# Reshaping a minibinder against tetracycline repressor protein 2

The target, from Gammaproteobacteria, was this tetracycline repressor protein 2 sequence: MMSRLDKSKVINSALELLNEVGIEGLTTRKLAQKLGVEQPTLYWHVKNKRALLDALAIEMLDRHHTHFCPLEGESWQDFLRNNAKSFRCALLSHRDGAKVHLGTRPTEKQYETLENQLAFLCQQGFSLENALYALSAVGHFYFRLRIGRSRASSR

The starting design was an 85-residue helical minibinder: MEFQLKFLKDFDPELGEEAEKVLNDPEEKREYKESLKRLADRLEKNRGEKPSKTIERIYKIAEKNAKNEDALYLYALLSALGSMA

Modelled complex:
């Protein structure tokens, strides 16, 4: 018996499907098949693939990117390392996770979090410009180094 | 770019080595710059929508403190950093 379809079930099944077929194979049609529902029923929850990918990116971050703000008393060096590791965990949680996240527009809450991260770094002595560049450099090259190699091996 | 490489070398030697390889290889450096341009172009398309108060505030802060004329790349950088926040 199929239980009542809710957003949590849709997202969980979509993440499983992502692991099975990768981002290119992920379609709302295959998701409806996996859930055992007709496409109009799924449409109430997911309008299209773009909306599905956005929801998956948010869910991966909610589950795995737990170090998005500095802990009380945390040094800026430890924060930058732990933040990058936390984000990496989210991107590696599922097949093609980095591709899912690269296509996703940041939410307003993510921008508020970024503002808080910048304020923290400025309180640590960074100019705003240097805080932006430090976050950017760590994020970009940690991503390139750790995520790019992982994606290459999975293909 | 000079700050980013010096910072990375001091912060994490492995990241510094990767960044140095990219910036010292003309093809990799071009691909890196092109990836930044593609990100900026995508975010400029999204800017046509009304931005949130938070995005506008961050953009103003970055613009006020920017040392170069490329406010669009700074907006794109802030938007990319938002994705990772």
């Amino acid at each position: 018996m199929m239980s009542r379809l809710d957003k949590s079930k849709v997202i969980n099944s979509a993440l499983e499907l992502l692991n099975e077929v990768g981002i290119e194979g992920l379609t709302t049609r295959k998701l409806a098949q996996k859930l055992g529902v007709e496409q109009p029923t799924l449409y109430w929850h997911v309008k299209n693939k773009r909306a599905l990918l956005d929801a998956l990116a948010i869910e991966m971050l909610d589950r795995h990117h737990t170090h998005f703000c500095p802990l009380e008393g945390e040094s800026w060096q430890d924060f930058l390392r732990n933040n990058a590791k936390s984000f990496r965990c989210a991107l590696l949680s599922h097949r093609d996770g980095a591709k899912v996240h690269l296509g996703t527009r940041p939410t307003e809450k993510q921008y508020e979090t970024l503002e808080n991260q910048l304020a923290f770094l400025c309180q640590q002595g960074f100019s705003l410009e240097n805080a932006l560049y430090a976050l950017s450099a760590v994020g970009h090259f940690y991503f390139r180094l750790r995520i790019g190699r992982s994606r290459a091996s999975s293909r | 770019m000079e700050f980013q490489l010096k910072f990375l070398k001091d912060f994490d030697p492995e990241l510094g080595e990767e960044a140095e390889k990219v910036l010292n290889d003309p093809e990799e450096k071009r691909e890196y710059k092109e990836s930044l341009k593609r990100l900026a172009d995508r975010l400029e398309k999204n800017r046509g929508e009304k931005p949130s108060k938070t995005i506008e505030r961050i953009y103003k802060i970055a613009e006020k403190n920017a040392k170069n004329e490329d406010a669009l790349y700074l907006y794109a950088l802030l938007s990319a950093l938002g994705s990772m926040a």

The site was largely helical. Binder helices 1 and 2 covered a hydrophobic stretch around target Val138, Phe141 and Leu145, while the end of helix 5 reached target Phe87, Leu114 and Leu132. All structures and binding changes here were computational predictions, not laboratory observations. Each round made one or two swaps in the parent, the best design up to that point.

## 1. Tyrosine 32 to alanine, methionine 84 to glutamate

This pair underperformed the starting design in silico. Binder Tyr32 had rested against target His140 and Phe141, and binder Met84 against target Phe87 and Gly139. The variant could not be placed reliably. Losing a ring or putting a charge in a greasy spot could each have hurt.

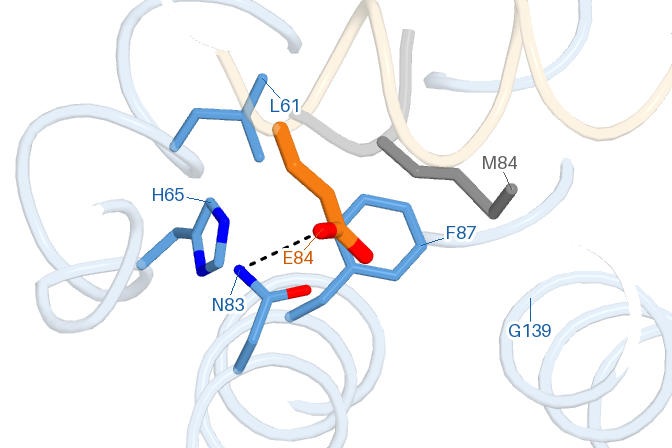
Methionine 84 to glutamate near target His65 and Phe87, with the old side chain gray, the new one orange and target residues blue. Only one of the repeated predictions is pictured each time, with dashes for its possible hydrogen bonds; a bond that most other predictions lack is treated as absent in the text.

## 2. Valine 22 to isoleucine

The swap left the ranking about the same. In helix 2, binder Val22 had touched target Phe141 and Arg144, whereas isoleucine met target Leu145 in a shifted pose. One hydrophobic contact seemingly replaced another, and the parent stayed.

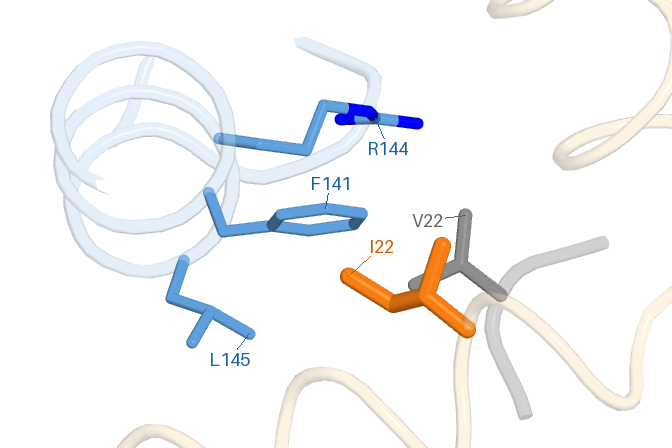
Valine 22 to isoleucine, with target Phe141, Arg144 and Leu145.

## 3. Phenylalanine 7 to tyrosine, asparagine 65 to tyrosine

Together these were predicted to diminish binding. Binder Phe7 had nestled among target Trp76, Phe126, Ala134 and Val138, while binder Asn65 only grazed target Glu129. A hydroxyl may have been unwelcome in that nonpolar cluster, but with two swaps and no dependable pose, the cause remained open.

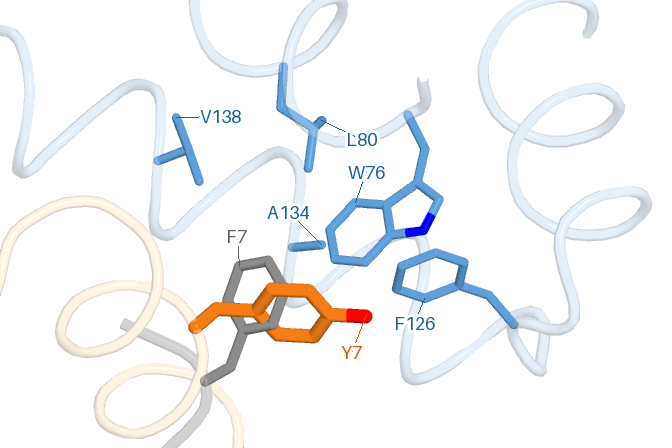
Phenylalanine 7 to tyrosine among target Trp76, Phe126 and Val138.

## 4. Glutamine 4 to glutamate

This round finished roughly level with the parent in silico. Binder Gln4, in helix 1, had lain against target Tyr133 and Ala137, and the similarly sized glutamate kept only Ala137. Contacts gained and lost elsewhere may have balanced out.

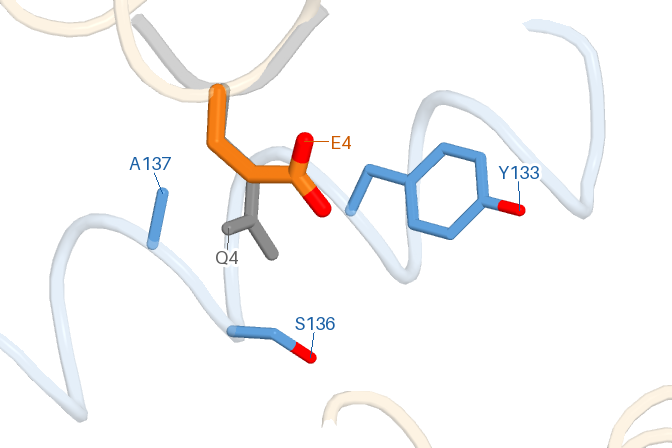
Glutamine 4 to glutamate beside target Tyr133 and Ala137.

## 5. Alanine 19 to isoleucine

The variant ranked worse. Binder Ala19, in helix 2, had sat directly against the ring of target Phe141. No trustworthy pose emerged for isoleucine, but a branched side chain plausibly crowded a space suited to a methyl group.

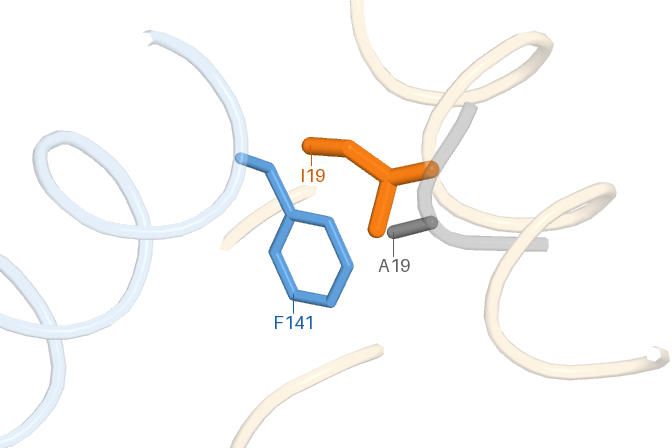
Alanine 19 to isoleucine by target Phe141, with the variant laid onto the parent's pose.

## 6. Phenylalanine 7 to arginine, alanine 85 to glycine

In silico, these swaps underperformed the parent. Arginine brought a charge to the binder position facing target Trp76 and Phe126. Glycine removed the methyl of binder Ala85, which had met target Gln110, Thr113 and Leu114. Either could have spoiled the packing, and the new pose was too uncertain to tell.

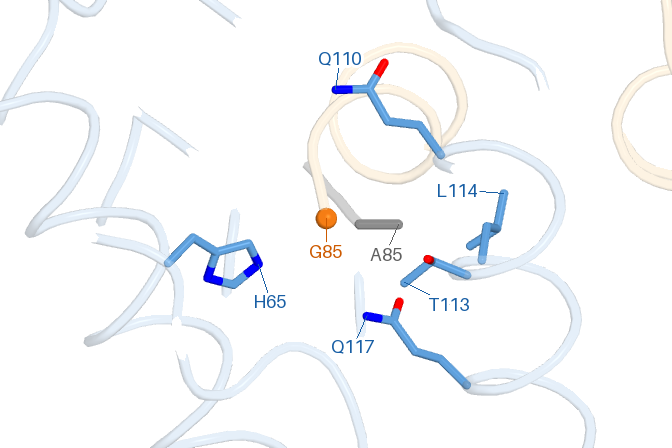
Alanine 85 to glycine near target Gln110, Thr113 and Leu114.

## 7. Arginine 42 to valine

This design ranked far better and became the parent. Binder Arg42, in helix 3, had hydrogen-bonded to the backbone of target Leu102, yet valine made no consistent target contact at all.

So where did the gain come from? The binder shifted: its Phe11 gained target Ala84, Lys85 and Arg88, its Phe3 left target Asn130 and Tyr133, and its Phe7 left target Trp76. Removing the long, charged side chain probably let the whole binder settle differently.

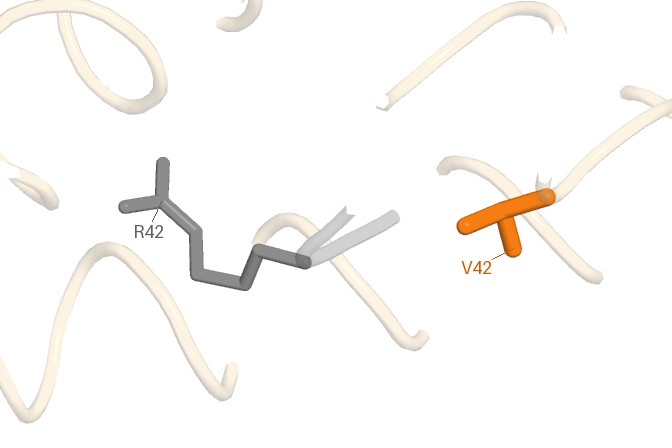
Arginine 42 to valine, with the old binder laid onto the new pose and no target residue close enough to draw.

## 8. Leucine 36 to isoleucine

Predicted binding was essentially unchanged. Like the leucine before it in helix 3, binder Ile36 touched target Leu132 and Tyr133, and it also reached target Glu129. This surface apparently accepted either isomer, and the parent stood.

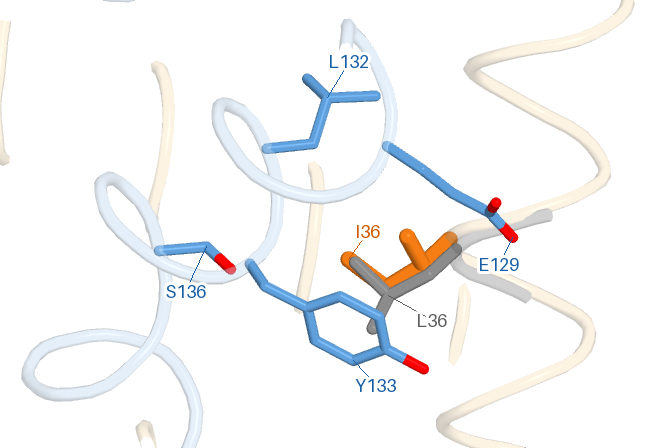
Leucine 36 to isoleucine against target Glu129, Leu132 and Tyr133.

## 9. Glutamate 44 to phenylalanine

The swap was predicted to diminish binding sharply. Binder Glu44, in helix 3, had leaned on target Leu128. A ring might seem a natural partner for leucine, but phenylalanine found no lasting contact. The pose moved, and binder Tyr32 lost target Tyr133, suggesting damage beyond the swapped position.

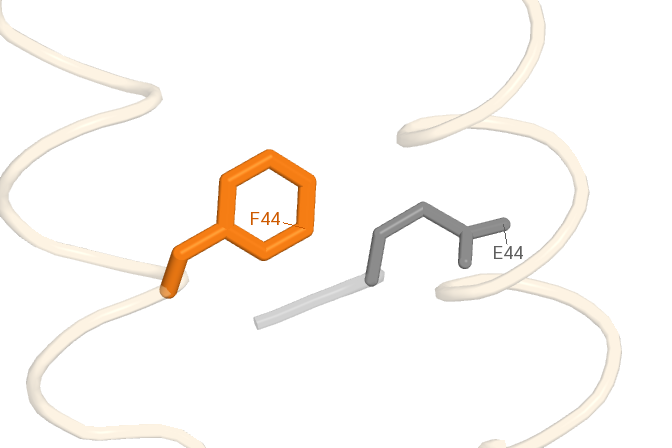
Glutamate 44 to phenylalanine, with the old binder laid onto the new pose and no target residue within drawing range.

## 10. Alanine 40 to glycine, methionine 84 to proline

The pair ranked about even with the parent. Binder Ala40 had touched target Glu129, while glycine just brushed target Tyr133. Binder Met84 had sat among target Phe87, Val138 and their neighbors, with backbone hydrogen bonds to target His65, Asn83 and Gln117. Proline met target Phe68 instead, in a shifted pose. The contacts did not explain why this cost so little.

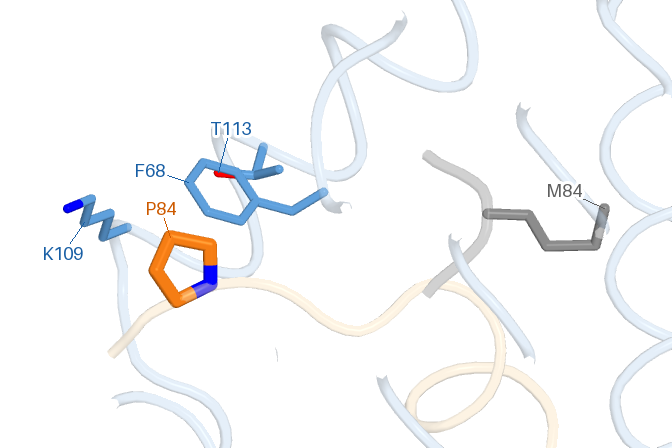
Methionine 84 to proline near target Phe68 and Thr113, with the old binder laid onto the new pose.

## 11. Tyrosine 32 to phenylalanine, glutamate 69 to phenylalanine

This combination ranked far worse. Binder Phe32 kept target His140 and Phe141 but lost Tyr133. In helix 5, binder position 69 traded target Arg151 for Phe143 and Arg144. The pose shifted and binder Phe11 lost target Ala84 and Lys85, perhaps undoing part of the earlier gain.

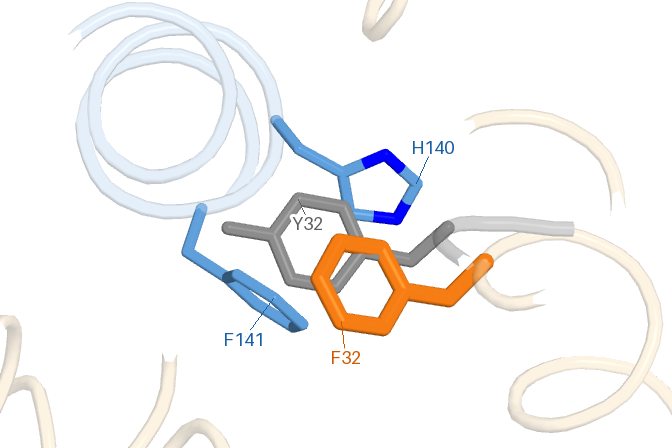
Tyrosine 32 to phenylalanine by target His140 and Phe141, with the old binder laid onto the new pose.

## 12. Tyrosine 32 to phenylalanine

Alone, this swap roughly matched the parent in silico. The ring still met target Tyr133, His140 and Phe141, so the hydroxyl appeared dispensable. That pointed to binder Phe69, alone or in combination, as the trouble in the previous round.

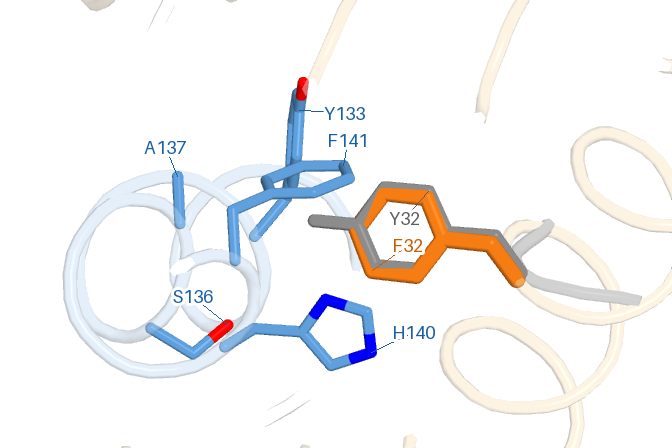
Tyrosine 32 to phenylalanine among target Tyr133, His140 and Phe141.

## 13. Lysine 50 to isoleucine, glutamate 63 to arginine

The variant underperformed by a wide margin in silico. Binder Lys50, in a loop, had lain against target Glu115, and binder Glu63, in helix 4, had formed a salt bridge with target Arg105. Neither replacement held a contact, and the pose moved. Lost charge complementarity was a likely cause, though neither swap was tested alone.

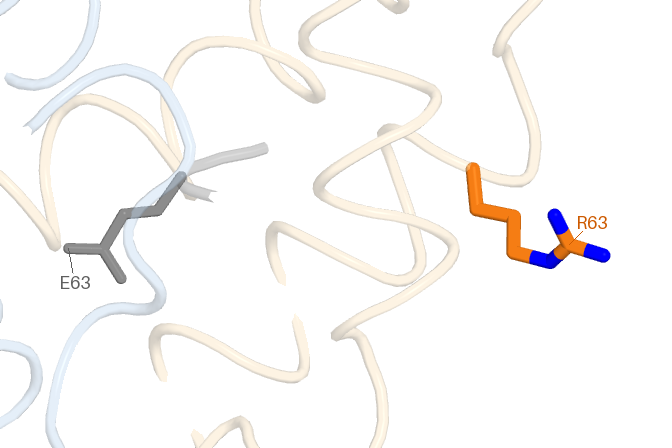
Glutamate 63 to arginine, with the old binder laid onto the new pose and no target residue near enough to show.

## 14. Glutamate 56 to valine, serine 79 to tyrosine

These swaps were predicted to diminish binding greatly. Locally, both looked attractive. Binder Val56 kept target Tyr111 and removed a like charge near target Glu108. Binder Tyr79 left serine's partner, target Phe143, and hydrogen-bonded to the backbone of target Leu102 and Thr104. However, binder Tyr32 lost target Phe141 and binder Leu43 lost target Leu132, and that hydrophobic packing may have mattered more.

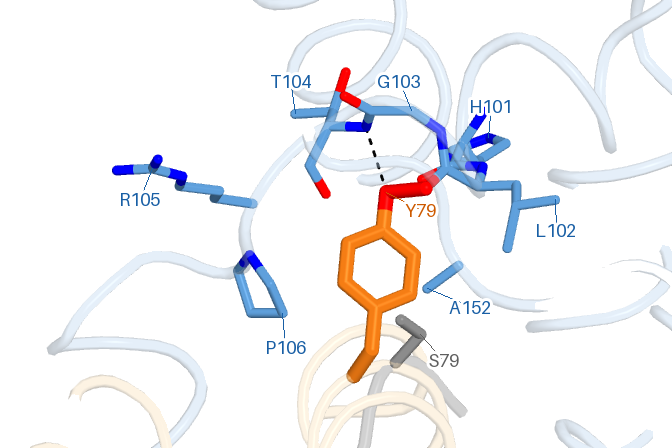
Serine 79 to tyrosine beside target Leu102, Thr104, Arg105 and Pro106.

## 15. Leucine 77 to histidine

The ranking hardly moved. Binder Leu77, in helix 5, had only skimmed target Ser136 and His140, and histidine hydrogen-bonded to both. Those bonds may merely have repaid the cost of taking polar groups out of water.

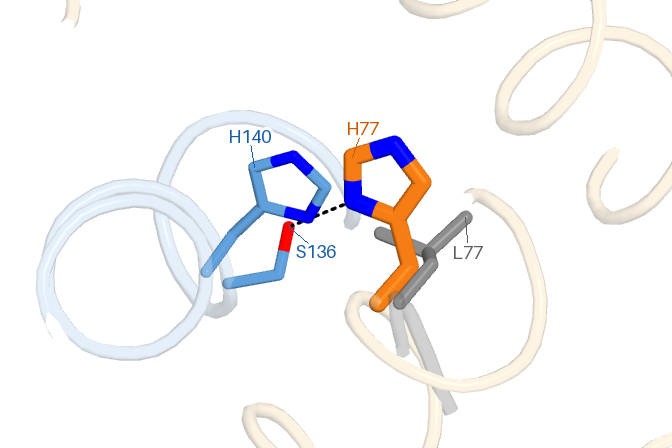
Leucine 77 to histidine with target Ser136 and His140.

## 16. Leucine 36 to isoleucine, glycine 82 to leucine

The pair was predicted to boost binding, and both swaps passed into the new parent. Binder Gly82, in helix 5, had offered just a backbone hydrogen bond to target Gln110. Leucine kept it and settled among target Pro106, Gln110, Tyr111 and Leu114. Binder Ile36 again added target Glu129. Since that swap had been neutral alone, the likeliest source of the gain was Leu82 filling a largely hydrophobic space.

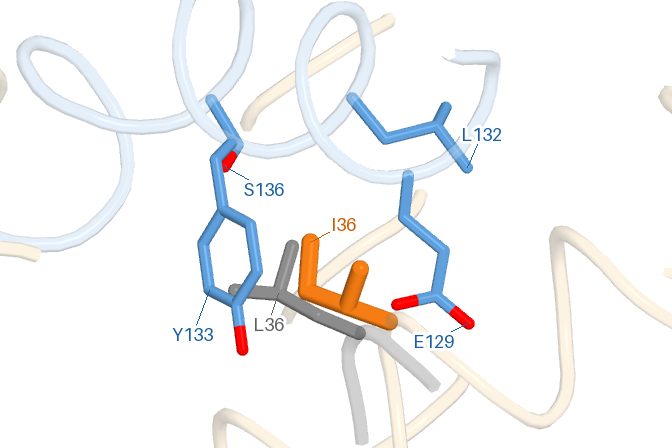
Leucine 36 to isoleucine alongside target Glu129, Leu132 and Tyr133.

## 17. Proline 51 to serine, glutamate 56 to lysine

This variant ranked on a par with its parent and was not kept. In helix 4, binder Ser51 replaced proline's packing against target Glu115 with a backbone hydrogen bond. Binder Lys56 turned the like-charge pairing with target Glu108 into a salt bridge. Competition from water may have made both worth little.

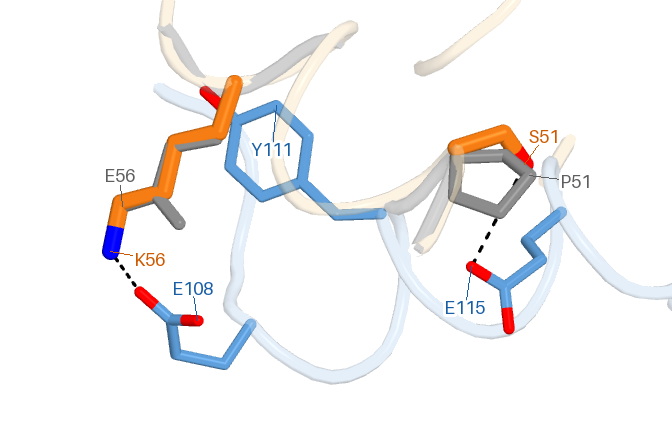
Glutamate 56 to lysine and proline 51 to serine, with target Glu108, Tyr111 and Glu115.

## 18. Valine 22 to leucine, alanine 40 to glutamate

The design underperformed in silico. Binder Leu22 kept target Phe141 but lost Arg144. Binder Ala40 had fitted against target Leu128 and Glu129, whereas glutamate made only glancing contact with target Tyr133. A larger, acidic residue may have been repelled by Glu129, although the two swaps were not separated.

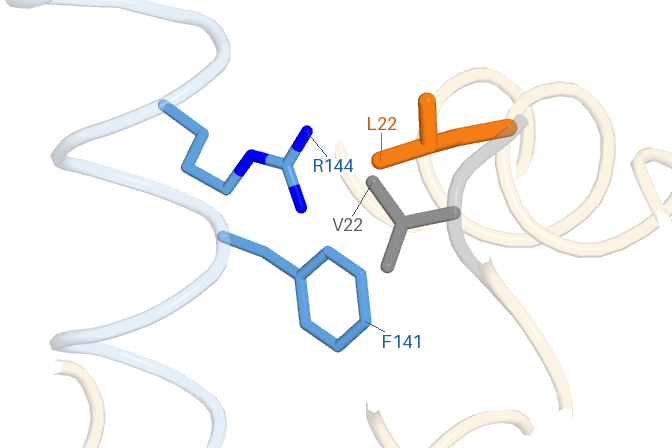
Valine 22 to leucine near target Phe141 and Arg144.

## What the predictions favored

The best design came from round 16 and ranked far better than the start. It carried arginine 42 to valine, leucine 36 to isoleucine and glycine 82 to leucine, and its interface was modelled with confidence.

Its sequence was: MEFQLKFLKDFDPELGEEAEKVLNDPEEKREYKESIKRLADVLEKNRGEKPSKTIERIYKIAEKNAKNEDALYLYALLSALLSMA

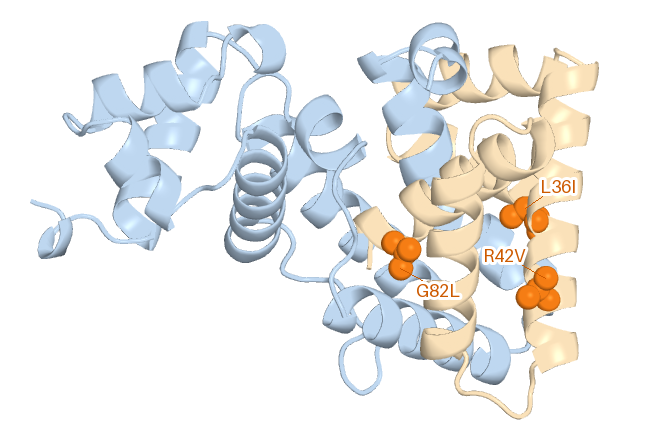
The final complex, with the target pale blue, the binder pale orange and side chains that differ from the start as orange spheres.

The predictions favored broad hydrophobic coverage. Binder Phe7, Leu8, Phe11 and Leu15 gathered around target Val138, while binder Leu81, Leu82 and Ala85 surrounded target Leu114. On the binder, the preferred choices were valine over arginine at 42, a small residue at 19 and, probably, leucine over glycine at 82. Either tyrosine or phenylalanine served at 32, and either leucine or isoleucine at 36. Binder Met84 was well embedded, yet one variant did without it.

They also favored keeping binder Glu44 and, on less direct evidence, Glu69 and the Glu63 salt bridge to target Arg105. Paired swaps cautioned against polar groups at binder position 7, acids at 40 or 84, and bulk at 79. Extra hydrogen bonds and salt bridges brought little predicted benefit by themselves, so the better prospect was to fill nonpolar space without disturbing the packing already in place.